The target was profilin from Endopterygota.

Target sequence: MKQFLGLKVTKEELAKIVQGFDNQDILTSGGVTLAGSRYIYLSGTDRVIRAKLGKFGVHCMKTQQAVVVSLYEDPIQPQQAASVVEKLGDYLITCGY

Starting nanobody (VHH), numbered sequentially along the chain: EVQLVESGGGLVQPGGSLRLSCAASGRTSGIAATGWFRQAPGKGRELVASINIRTGSTYYPDSVEGRFTISRDNAKRMVYLQMNSLRAEDTAVYYCAALAPGPLGVFLDYWGQGTQVTVSS

The two are predicted to dock like this:
Amino acid sequence: MKQFLGLKVTKEELAKIVQGFDNQDILTSGGVTLAGSRYIYLSGTDRVIRAKLGKFGVHCMKTQQAVVVSLYEDPIQPQQAASVVEKLGDYLITCGY
Amino acid sequence: EVQLVESGGGLVQPGGSLRLSCAASGRTSGIAATGWFRQAPGKGRELVASINIRTGSTYYPDSVEGRFTISRDNAKRMVYLQMNSLRAEDTAVYYCAALAPGPLGVFLDYWGQGTQVTVSS
């Protein structure tokens, strides 16, 4: 299962996600696009964005100096994906990112 | 880009041991954390071990603590999972994952293709 390494995300796609933390309307109106696939916006805060397309989901987390974007596949629930991303992302916070 | 390749999976009897390897290539110098996840048929992917690269701190869920050990060899760009006292419930595809910078400095999770571990008599 090589779902995430096979995706070719672009700078333009990632830039919209980064902008979407400060301007949610970009993502609620246009969805979250990664590697050409448009995920339906589910929820977000100023630090977290969640979106889904079928069995695939996107979880984005903003830290002080970085943004982490994670792609996941069912049967992982959004809560489980959040836990995975947050555990790995805690390293970024402790390293001052 | 970071590429991850797992190896070392196979068939093992209950109570046995197995060591999984994860070879990292590409822009590995920016890896912030690595971990091992597993996915049994019909179940979600669960974390079984992780290591914070800056601090060396490790994490294990209760289901594997005391039996599984994550380690790394930075010179060889390798991450290992030593699995001892294996049980049938440990049967799954095991994935290596890394958190590393991608385009625009945005951190992405990178995943290997997985290696099958089957614990059966």
């Amino acid at each position: 299962m090589k779902q995430f390494l096979g995706l070719k995300v672009t700078k333009e796609e990632l830039a919209k996600i980064v902008q979407g933390f400060d301007n949610q309307d970009i993502l609620t109106s246009g969805g979250v696009t990664l590697a050409g696939s448009r995920y339906i916006y589910l929820s977000g805060t100023d630090r977290v964005i969640r979106a889904k397309l079928g069995k695939f989901g996107v979880h984005c987390m903003k830290t002080q100096q970085a943004v982490v974007v994670s792609l996941y596949e069912d049967p992982i629930q959004p809560q489980q994906a959040a836990s995975v991303v947050e555990k790995l992302g805690d390293y970024l916070i402790t390293c001052g990112y | 880009e970071v590429q991850l390749v797992e190896s070392g999976g196979g068939l093992v009897q209950p109570g046995g041991s197995l060591r999984l390897s994860c070879a990292a290539s590409g822009r590995t110098s920016g890896i912030a954390a690595t971990g091992w996840f597993r996915q049994a048929p019909g179940k979600g992917r669960e974390l079984v071990a992780s290591i914070n690269i800056r601090t060396g701190s490790t994490y294990y869920p209760d289901s594997v603590e005391g039996r599984f050990t994550i380690s790394r060899d930075n010179a060889k760009r390798m991450v290992y999972l030593q699995m001892n006292s294996l049980r049938a419930e440990d049967t799954a595809v095991y994935y290596c994952a890394a958190l590393a910078p991608g385009p625009l400095g945005v951190f992405l999770d990178y995943w290997g293709q997985g290696t099958q571990v089957t614990v059966s008599s």

All structures and binding effects described here were predicted by computation, and none was measured experimentally.

## Variant 1

For p.Asn52Trp/p.Arg54Ser, predicted binding deteriorated relative to the starting design. In the binder's CDR2, Asn52 had rested against Tyr91 of a target helix, while Arg54 had grazed Cys95. The variant could not be placed reliably on the target. A bulky indole may have been hard to accommodate beside Tyr91, but its effect could not be separated from the loss of arginine. Neither mutation was kept.

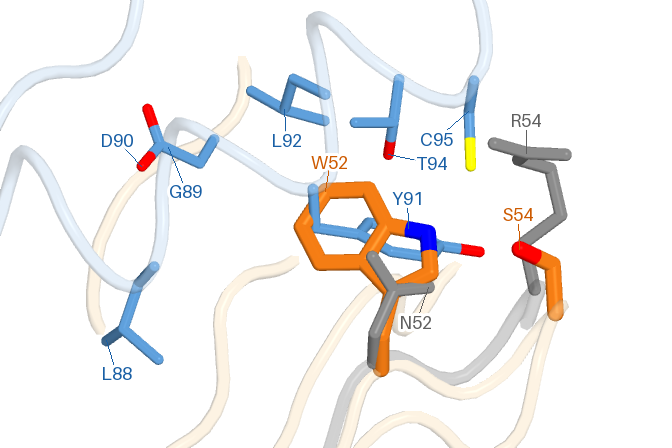
Close-up of p.Asn52Trp/p.Arg54Ser superimposed on the earlier pose near target Tyr91 and Cys95, with old side chains in gray, new ones in orange and target residues in blue. Dashes in these pictures mark polar contacts in a single prediction; a bond that most other predictions lack is treated as absent in the text.

## Variant 2

After p.Ala33Ile, the binder was predicted to bind more loosely. The methyl group of Ala33, in CDR1, had touched target Tyr91. Isoleucine offered more hydrophobic surface, but no dependable pose emerged, so the contacts could not explain the decline. The starting design remained the current lead.

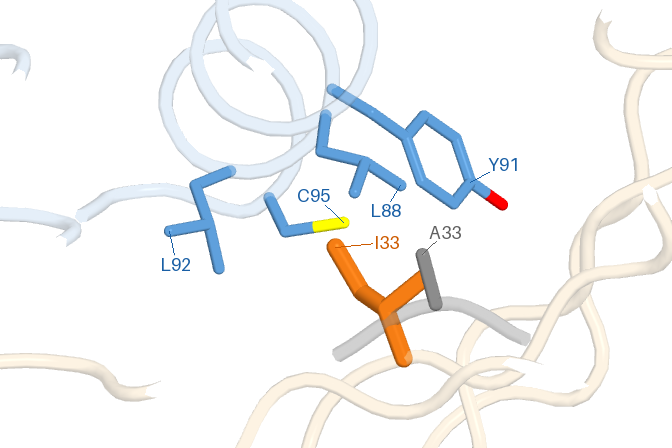
Close-up of p.Ala33Ile with target Leu88, Tyr91, Leu92 and Cys95.

## Variant 3

When p.Leu104Gln was tried, modelled binding dropped. Leu104, in CDR3, had lain against Lys11, Leu14 and Ala15 on an N-terminal helix of the target. With glutamine, the binder's position became uncertain. A polar amide was probably a poor partner for the largely aliphatic surface of this patch, and leucine was retained.

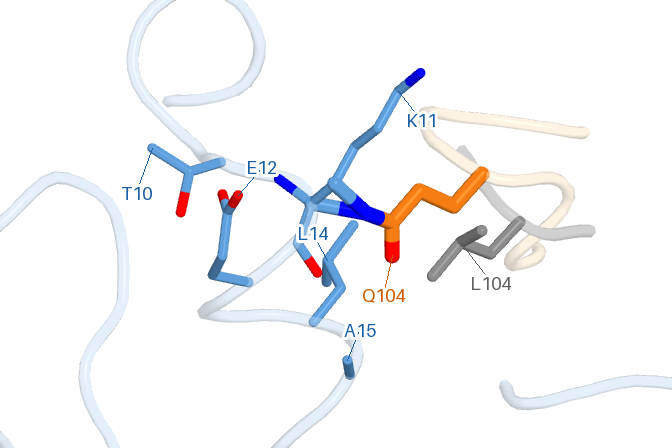
Close-up of p.Leu104Gln with target Lys11, Leu14 and Ala15.

## Variant 4

The mutation p.Pro101Arg was expected to raise affinity for the target. Pro101, in CDR3, had made no persistent contact, whereas arginine formed a hydrogen bond with Tyr97, the target's C-terminal residue. That bond may have contributed, although removing proline could also have let the loop settle more favorably. This variant became the current lead.

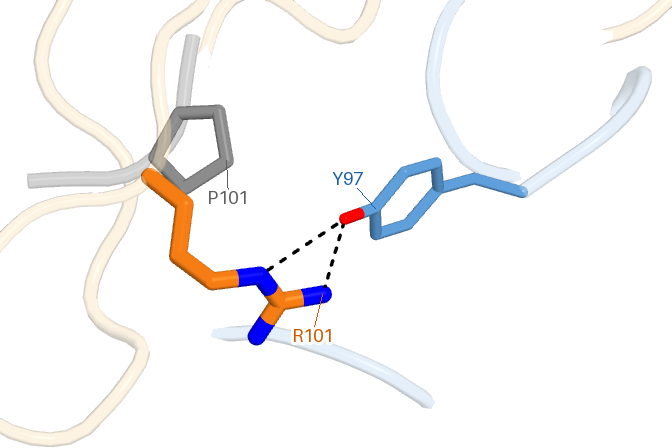
Close-up of p.Pro101Arg with target Tyr97.

## Variant 5

Predicted binding strength for p.Leu99Tyr/p.Asp109Glu was far lower than for the current lead. Within CDR3, Leu99 had nestled against the target's helical Leu88 and Leu92, and Asp109 had contacted and hydrogen-bonded to Ser70 on a strand. No reliable complex was obtained. Tyrosine might have crowded the leucines, or the longer glutamate might have misplaced the carboxylate. Both mutations were discarded.

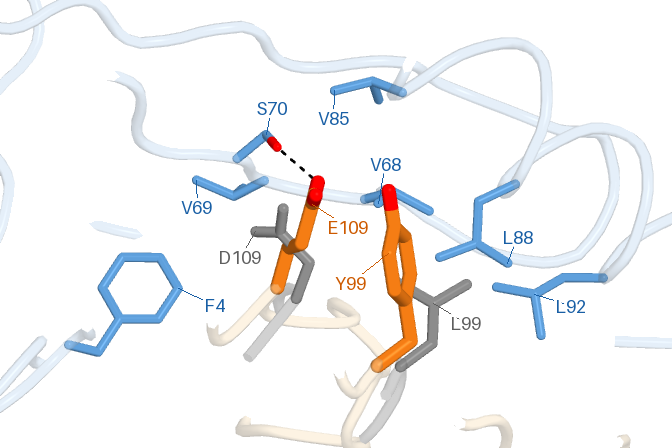
Close-up of p.Leu99Tyr/p.Asp109Glu with target Ser70, Leu88 and Leu92.

## Variant 6

With p.Val106Gly, predicted binding deteriorated sharply. Val106, in CDR3, had bridged the target's helical Leu14 and its strand residues Val67 and Val69. The glycine variant had no well-defined placement. Removing the branched side chain probably left a hydrophobic gap and loosened a backbone that valine had helped to keep extended. The current lead was unchanged.

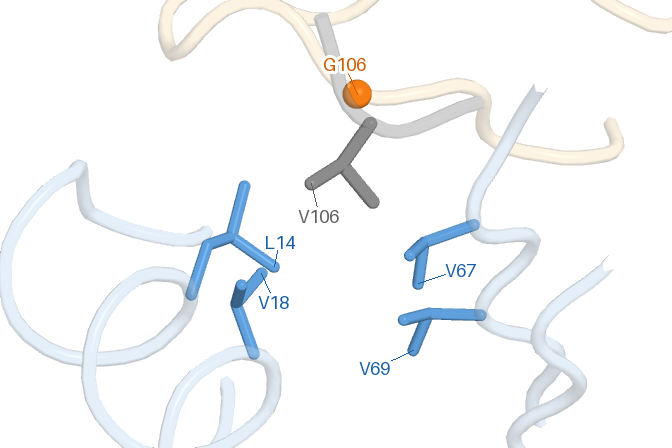
Close-up of p.Val106Gly superimposed on the earlier pose, with target Leu14, Val18, Val67 and Val69.

## Variant 7

After p.Ala32Tyr, the binder was predicted to hold the target less tightly. Ala32, in CDR1, had touched target Tyr97, and tyrosine preserved that contact while adding a hydrogen bond to the same residue. The contacts therefore did not account for the result, which showed that an extra hydrogen bond need not improve a design. Alanine stayed.

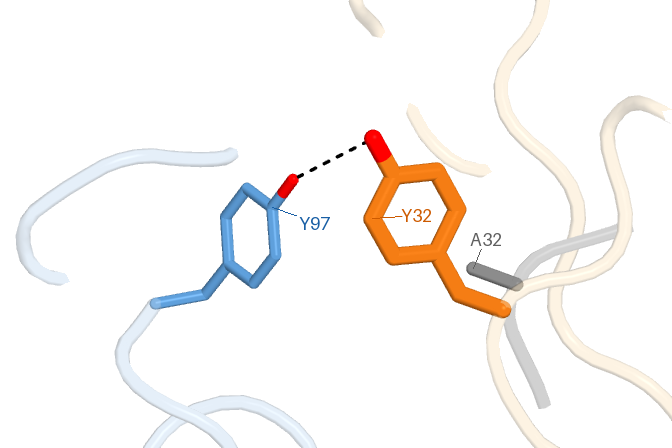
Close-up of p.Ala32Tyr with target Tyr97.

## Variant 8

On testing p.Leu104Trp/p.Asp109Leu, binding fell steeply in the model. These CDR3 mutations put a large aromatic ring where leucine had met target Lys11, Leu14 and Ala15, and removed the carboxylate that had bonded to Ser70. The pose could not be established. Either crowding at the helix or loss of the polar contact could have been responsible, and neither mutation was carried forward.

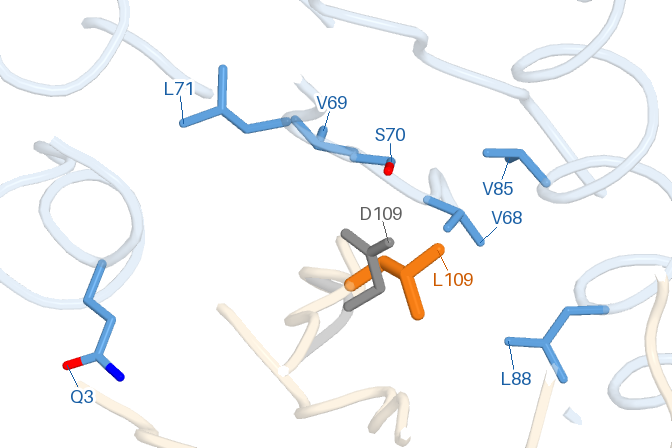
Close-up of p.Asp109Leu with target Val69, Ser70 and Leu88.

## Variant 9

The mutation p.Phe107Ile was expected to lower affinity. Phe107, in CDR3, had formed backbone-to-backbone hydrogen bonds with target Val67 and Val69, while its side chain met Ala66, Val68 and Tyr97. Isoleucine preserved the backbone pairing and the contacts with Ala66 and Val68, but did not reach Tyr97. The binder's Val106 also lost touch with Val67. This suggested that the aromatic ring supplied reach that a shorter, branched side chain lacked. Phenylalanine was retained.

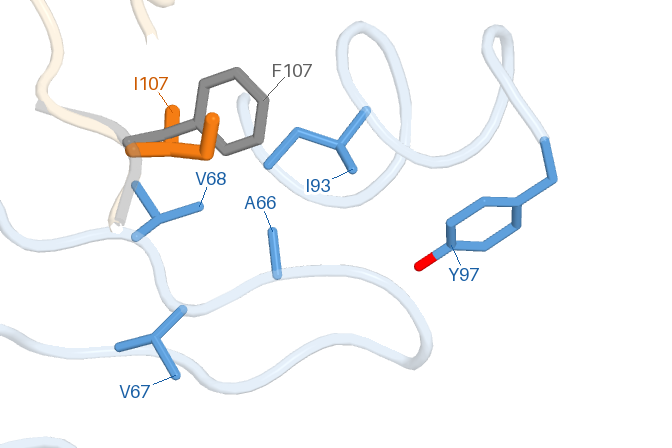
Close-up of p.Phe107Ile with target Ala66, Val67, Val68 and Tyr97.

## Variant 10

Modelled binding strength for p.Leu108Arg appeared much lower than for the current lead. Leu108, in CDR3, had rested on Val69 of the target strand, and the arginine variant yielded no trustworthy pose. A charged guanidinium group was presumably costly to shield from water against this nonpolar surface. The mutation was rejected.

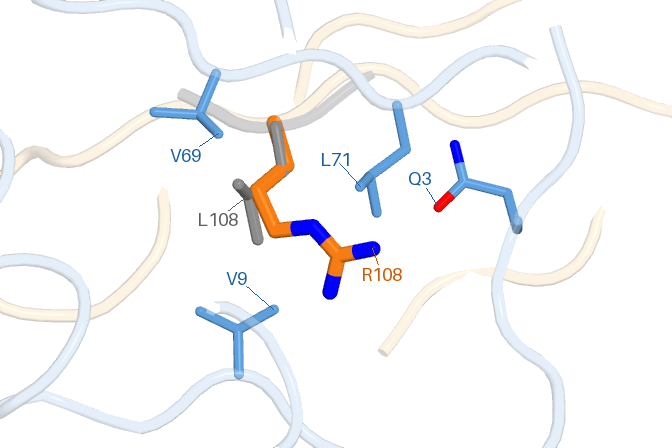
Close-up of p.Leu108Arg superimposed on the earlier pose, with target Val9, Val69 and Leu71.

## Variant 11

For p.Arg101Phe/p.Asp109Tyr, computed binding deteriorated markedly. Aromatic rings replaced the charged CDR3 side chains that had hydrogen-bonded to target Tyr97 and Ser70, respectively, and the binder's placement was unresolved. Each replacement of Asp109 so far had accompanied a large predicted loss, hinting that the short acid mattered, but each had come with another mutation. The current lead stood.

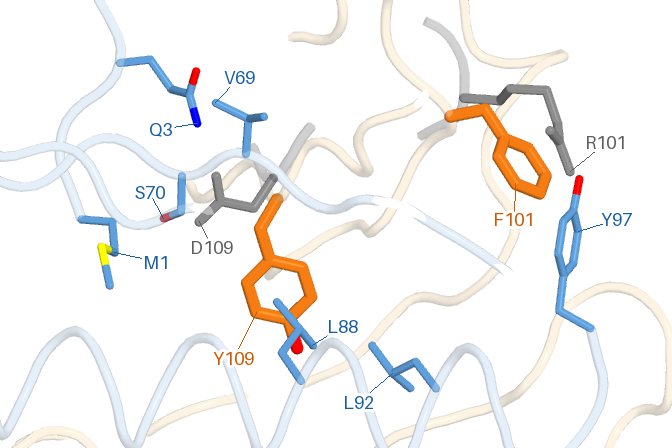
Close-up of p.Arg101Phe/p.Asp109Tyr superimposed on the earlier pose, with target Ser70 and Tyr97.

## Variant 12

After p.Gly105Leu/p.Phe107Leu, the binder was expected to bind more weakly. In CDR3, Gly105 had only brushed target Val67, whereas Phe107 had paired with the strand and reached Tyr97. The model gave no secure arrangement for this variant. Losing the aromatic ring was a plausible cause, as with isoleucine, but leucine at 105 might also have disfavored a backbone shape accessible to glycine. Neither mutation was adopted.

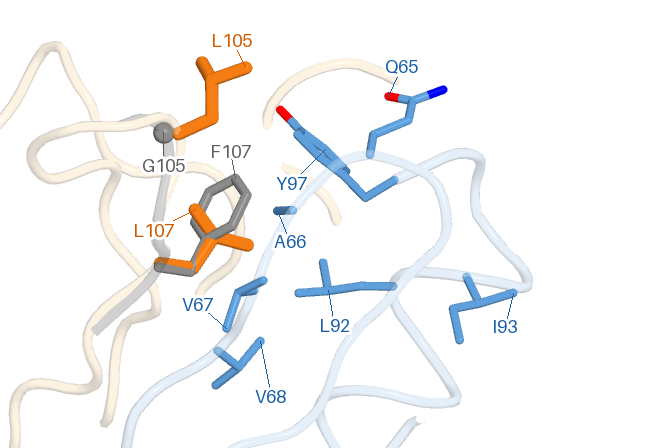
Close-up of p.Gly105Leu/p.Phe107Leu with target Ala66, Val67, Val68 and Tyr97.

## Variant 13

When p.Ala33Ile was tried again, now alongside Arg101, modelled binding rose. In the current lead, Ala33 of CDR1 had made only marginal contact with target Leu92. Isoleucine engaged both Tyr91 and Leu92, and the binder's framework residue Trp111 gained a hydrogen bond involving the backbone with target Gln3.

The larger side chain plausibly covered the hydrophobic helix face more fully. Because the same mutation had fared worse in the starting design, which differed only in having Pro101, its benefit seemed to depend on the state of CDR3. This variant became the current lead.

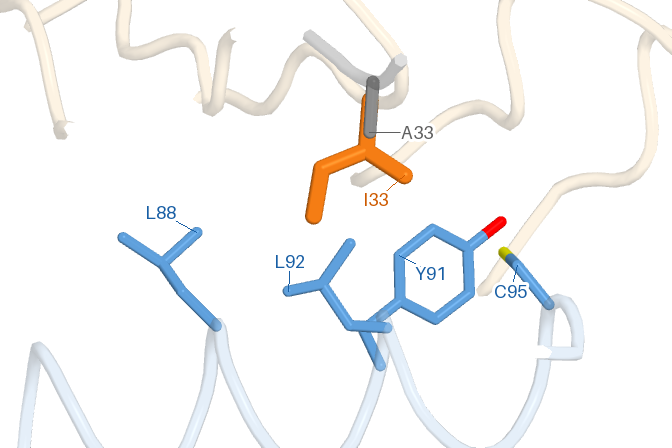
Close-up of p.Ala33Ile with target Leu88, Tyr91, Leu92 and Cys95.

## Variant 14

The pair p.Tyr59Leu/p.Gly102Val was expected to increase affinity. In CDR2, Leu59 maintained the contact that tyrosine had made with target Tyr91. In CDR3, Gly102 had lacked a stable partner, whereas valine reached target Leu14, which the binder's Pro103 no longer touched.

Elsewhere in the binder, Gly105 gained backbone pairing with Val67, Asp109 met Leu88, and Arg101 recovered its hydrogen bond to Tyr97. Contacts from Ala32 to Tyr97 and from Leu99 to Val68 were lost. Better hydrophobic coverage and strand pairing may have outweighed these losses, although neither mutation was tested alone. Both entered the current lead.

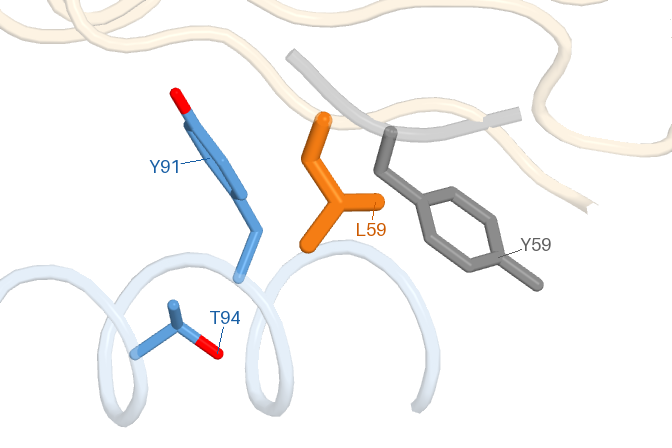
Close-up of p.Tyr59Leu with target Tyr91 and Thr94.

## Variant 15

Predicted binding strength for p.Asn52Asp/p.Phe107Tyr seemed about level with the current lead. In CDR2, Asn52 had touched target Cys95 and made a backbone-mediated hydrogen bond with Tyr91; aspartate bonded to Tyr97 instead. In CDR3, Tyr107 reproduced phenylalanine's contacts with Ala66, Leu92 and Tyr97 and its pairing with Val67 and Val69, consistent with a preference for an aromatic ring.

The binder's Glu1 and Ala32 gained contacts with target Leu5 and Tyr97, respectively, while Arg101 lost its bond to Tyr97. These exchanges apparently balanced, and the mutations were not kept.

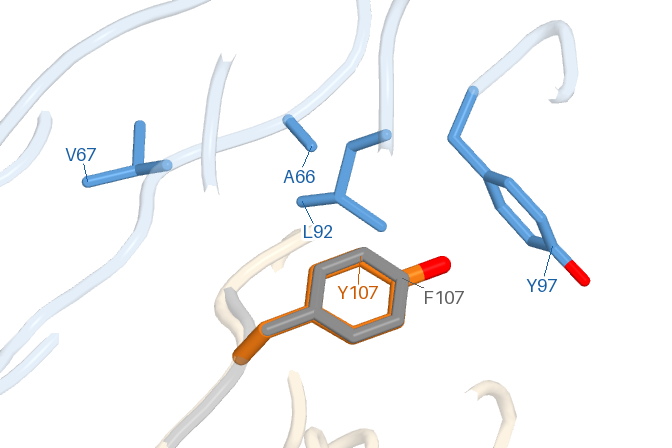
Close-up of p.Phe107Tyr with target Ala66, Val67, Leu92 and Tyr97.

## Variant 16

With p.Arg27Ala/p.Ile51Met, predicted binding persisted essentially unchanged. Position 27, in CDR1, had no lasting target contact with either side chain. In CDR2, Ile51 had skimmed target Tyr91, and methionine made no consistent contact, although the binder's Ile33 newly touched Cys95. Both mutated positions appeared peripheral to the interface, and the current lead was retained.

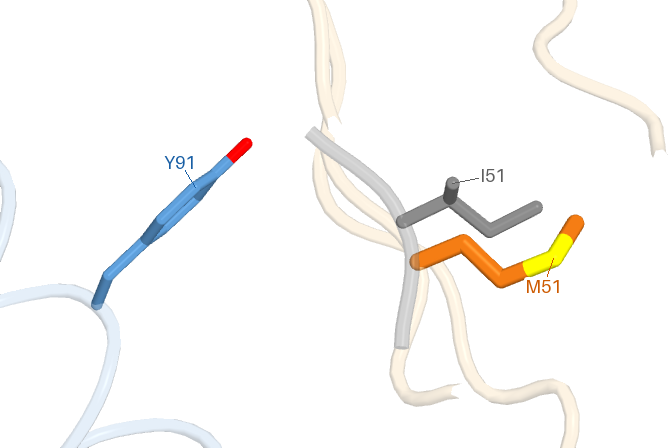
Close-up of p.Ile51Met with target Tyr91.

## Variant 17

After p.Thr34Val/p.Arg101Lys, the binder was predicted to bind much more tightly. Neither threonine nor valine at CDR1 position 34 contacted the target persistently. In CDR3, lysine gave up arginine's hydrogen bond to Tyr97 without finding another stable partner. The binder's framework Leu47 gained contact with Lys87 and its Leu99 regained Val68, while Ile33 lost Leu92 and Asp109 lost Leu88.

These shifts did not readily explain so large a gain. An indirect effect on loop positioning was possible, but could not be assigned to either mutation. The hydrogen bond from position 101 was evidently dispensable in this background, and both mutations were kept.

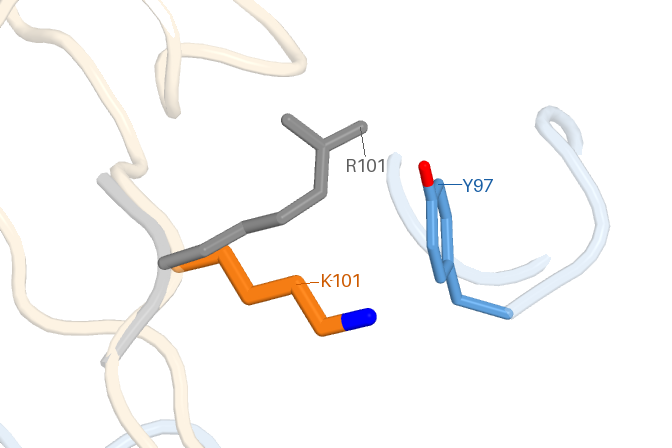
Close-up of p.Arg101Lys with target Tyr97.

## The resulting design and the target's preferences

Variant 17 was the best design overall. It carried p.Ala33Ile/p.Thr34Val/p.Tyr59Leu/p.Pro101Lys/p.Gly102Val, had a confidently modelled interface, and was predicted to bind far better than the starting nanobody.

Final sequence: EVQLVESGGGLVQPGGSLRLSCAASGRTSGIAIVGWFRQAPGKGRELVASINIRTGSTLYPDSVEGRFTISRDNAKRMVYLQMNSLRAEDTAVYYCAALAKVPLGVFLDYWGQGTQVTVSS

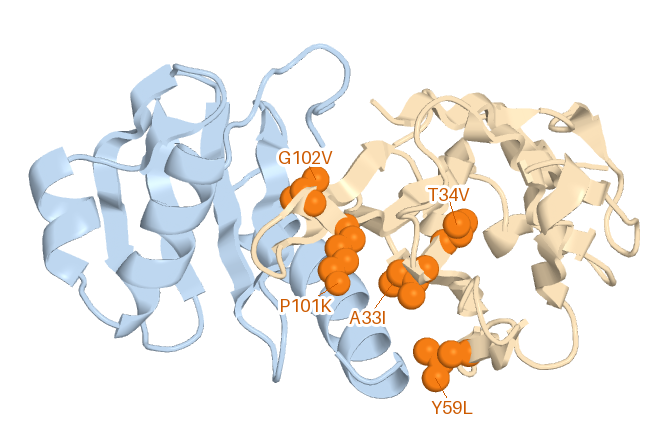
The whole final complex, with the target in pale blue, the binder in pale orange and the side chains that differ from the start as orange spheres.

The predictions favored a binder whose CDR3 paired with the target strand, through the backbones of Gly105 and Phe107, and presented hydrophobic side chains around it. Single mutations supported leucine at binder position 104 against Lys11, Leu14 and Ala15, valine at 106 between Leu14 and the strand, an aromatic ring at 107 reaching Tyr97, and leucine at 108 over Val69. Paired mutations gave less direct support for Leu99 against Leu88 and Leu92, Val102 against Leu14, and Asp109 bonded to Ser70.

Along the target's C-terminal helix, the favored design set Ile33 and Leu59 against Tyr91, with Asn52 and Ser57 supplying hydrogen bonds, and framework Phe37 and Leu47 near Lys87. Isoleucine at 33 helped only once Pro101 had been replaced. The best predictions had arginine or lysine at 101, with lysine accompanied by Val34, and did not require a direct contact there.

The changes to avoid, according to these predictions, were polar or charged replacements for the leucines at 104 and 108, removal of the side chain at 106, loss of the ring at 107, tyrosine at 32 and, less certainly, any replacement of Asp109.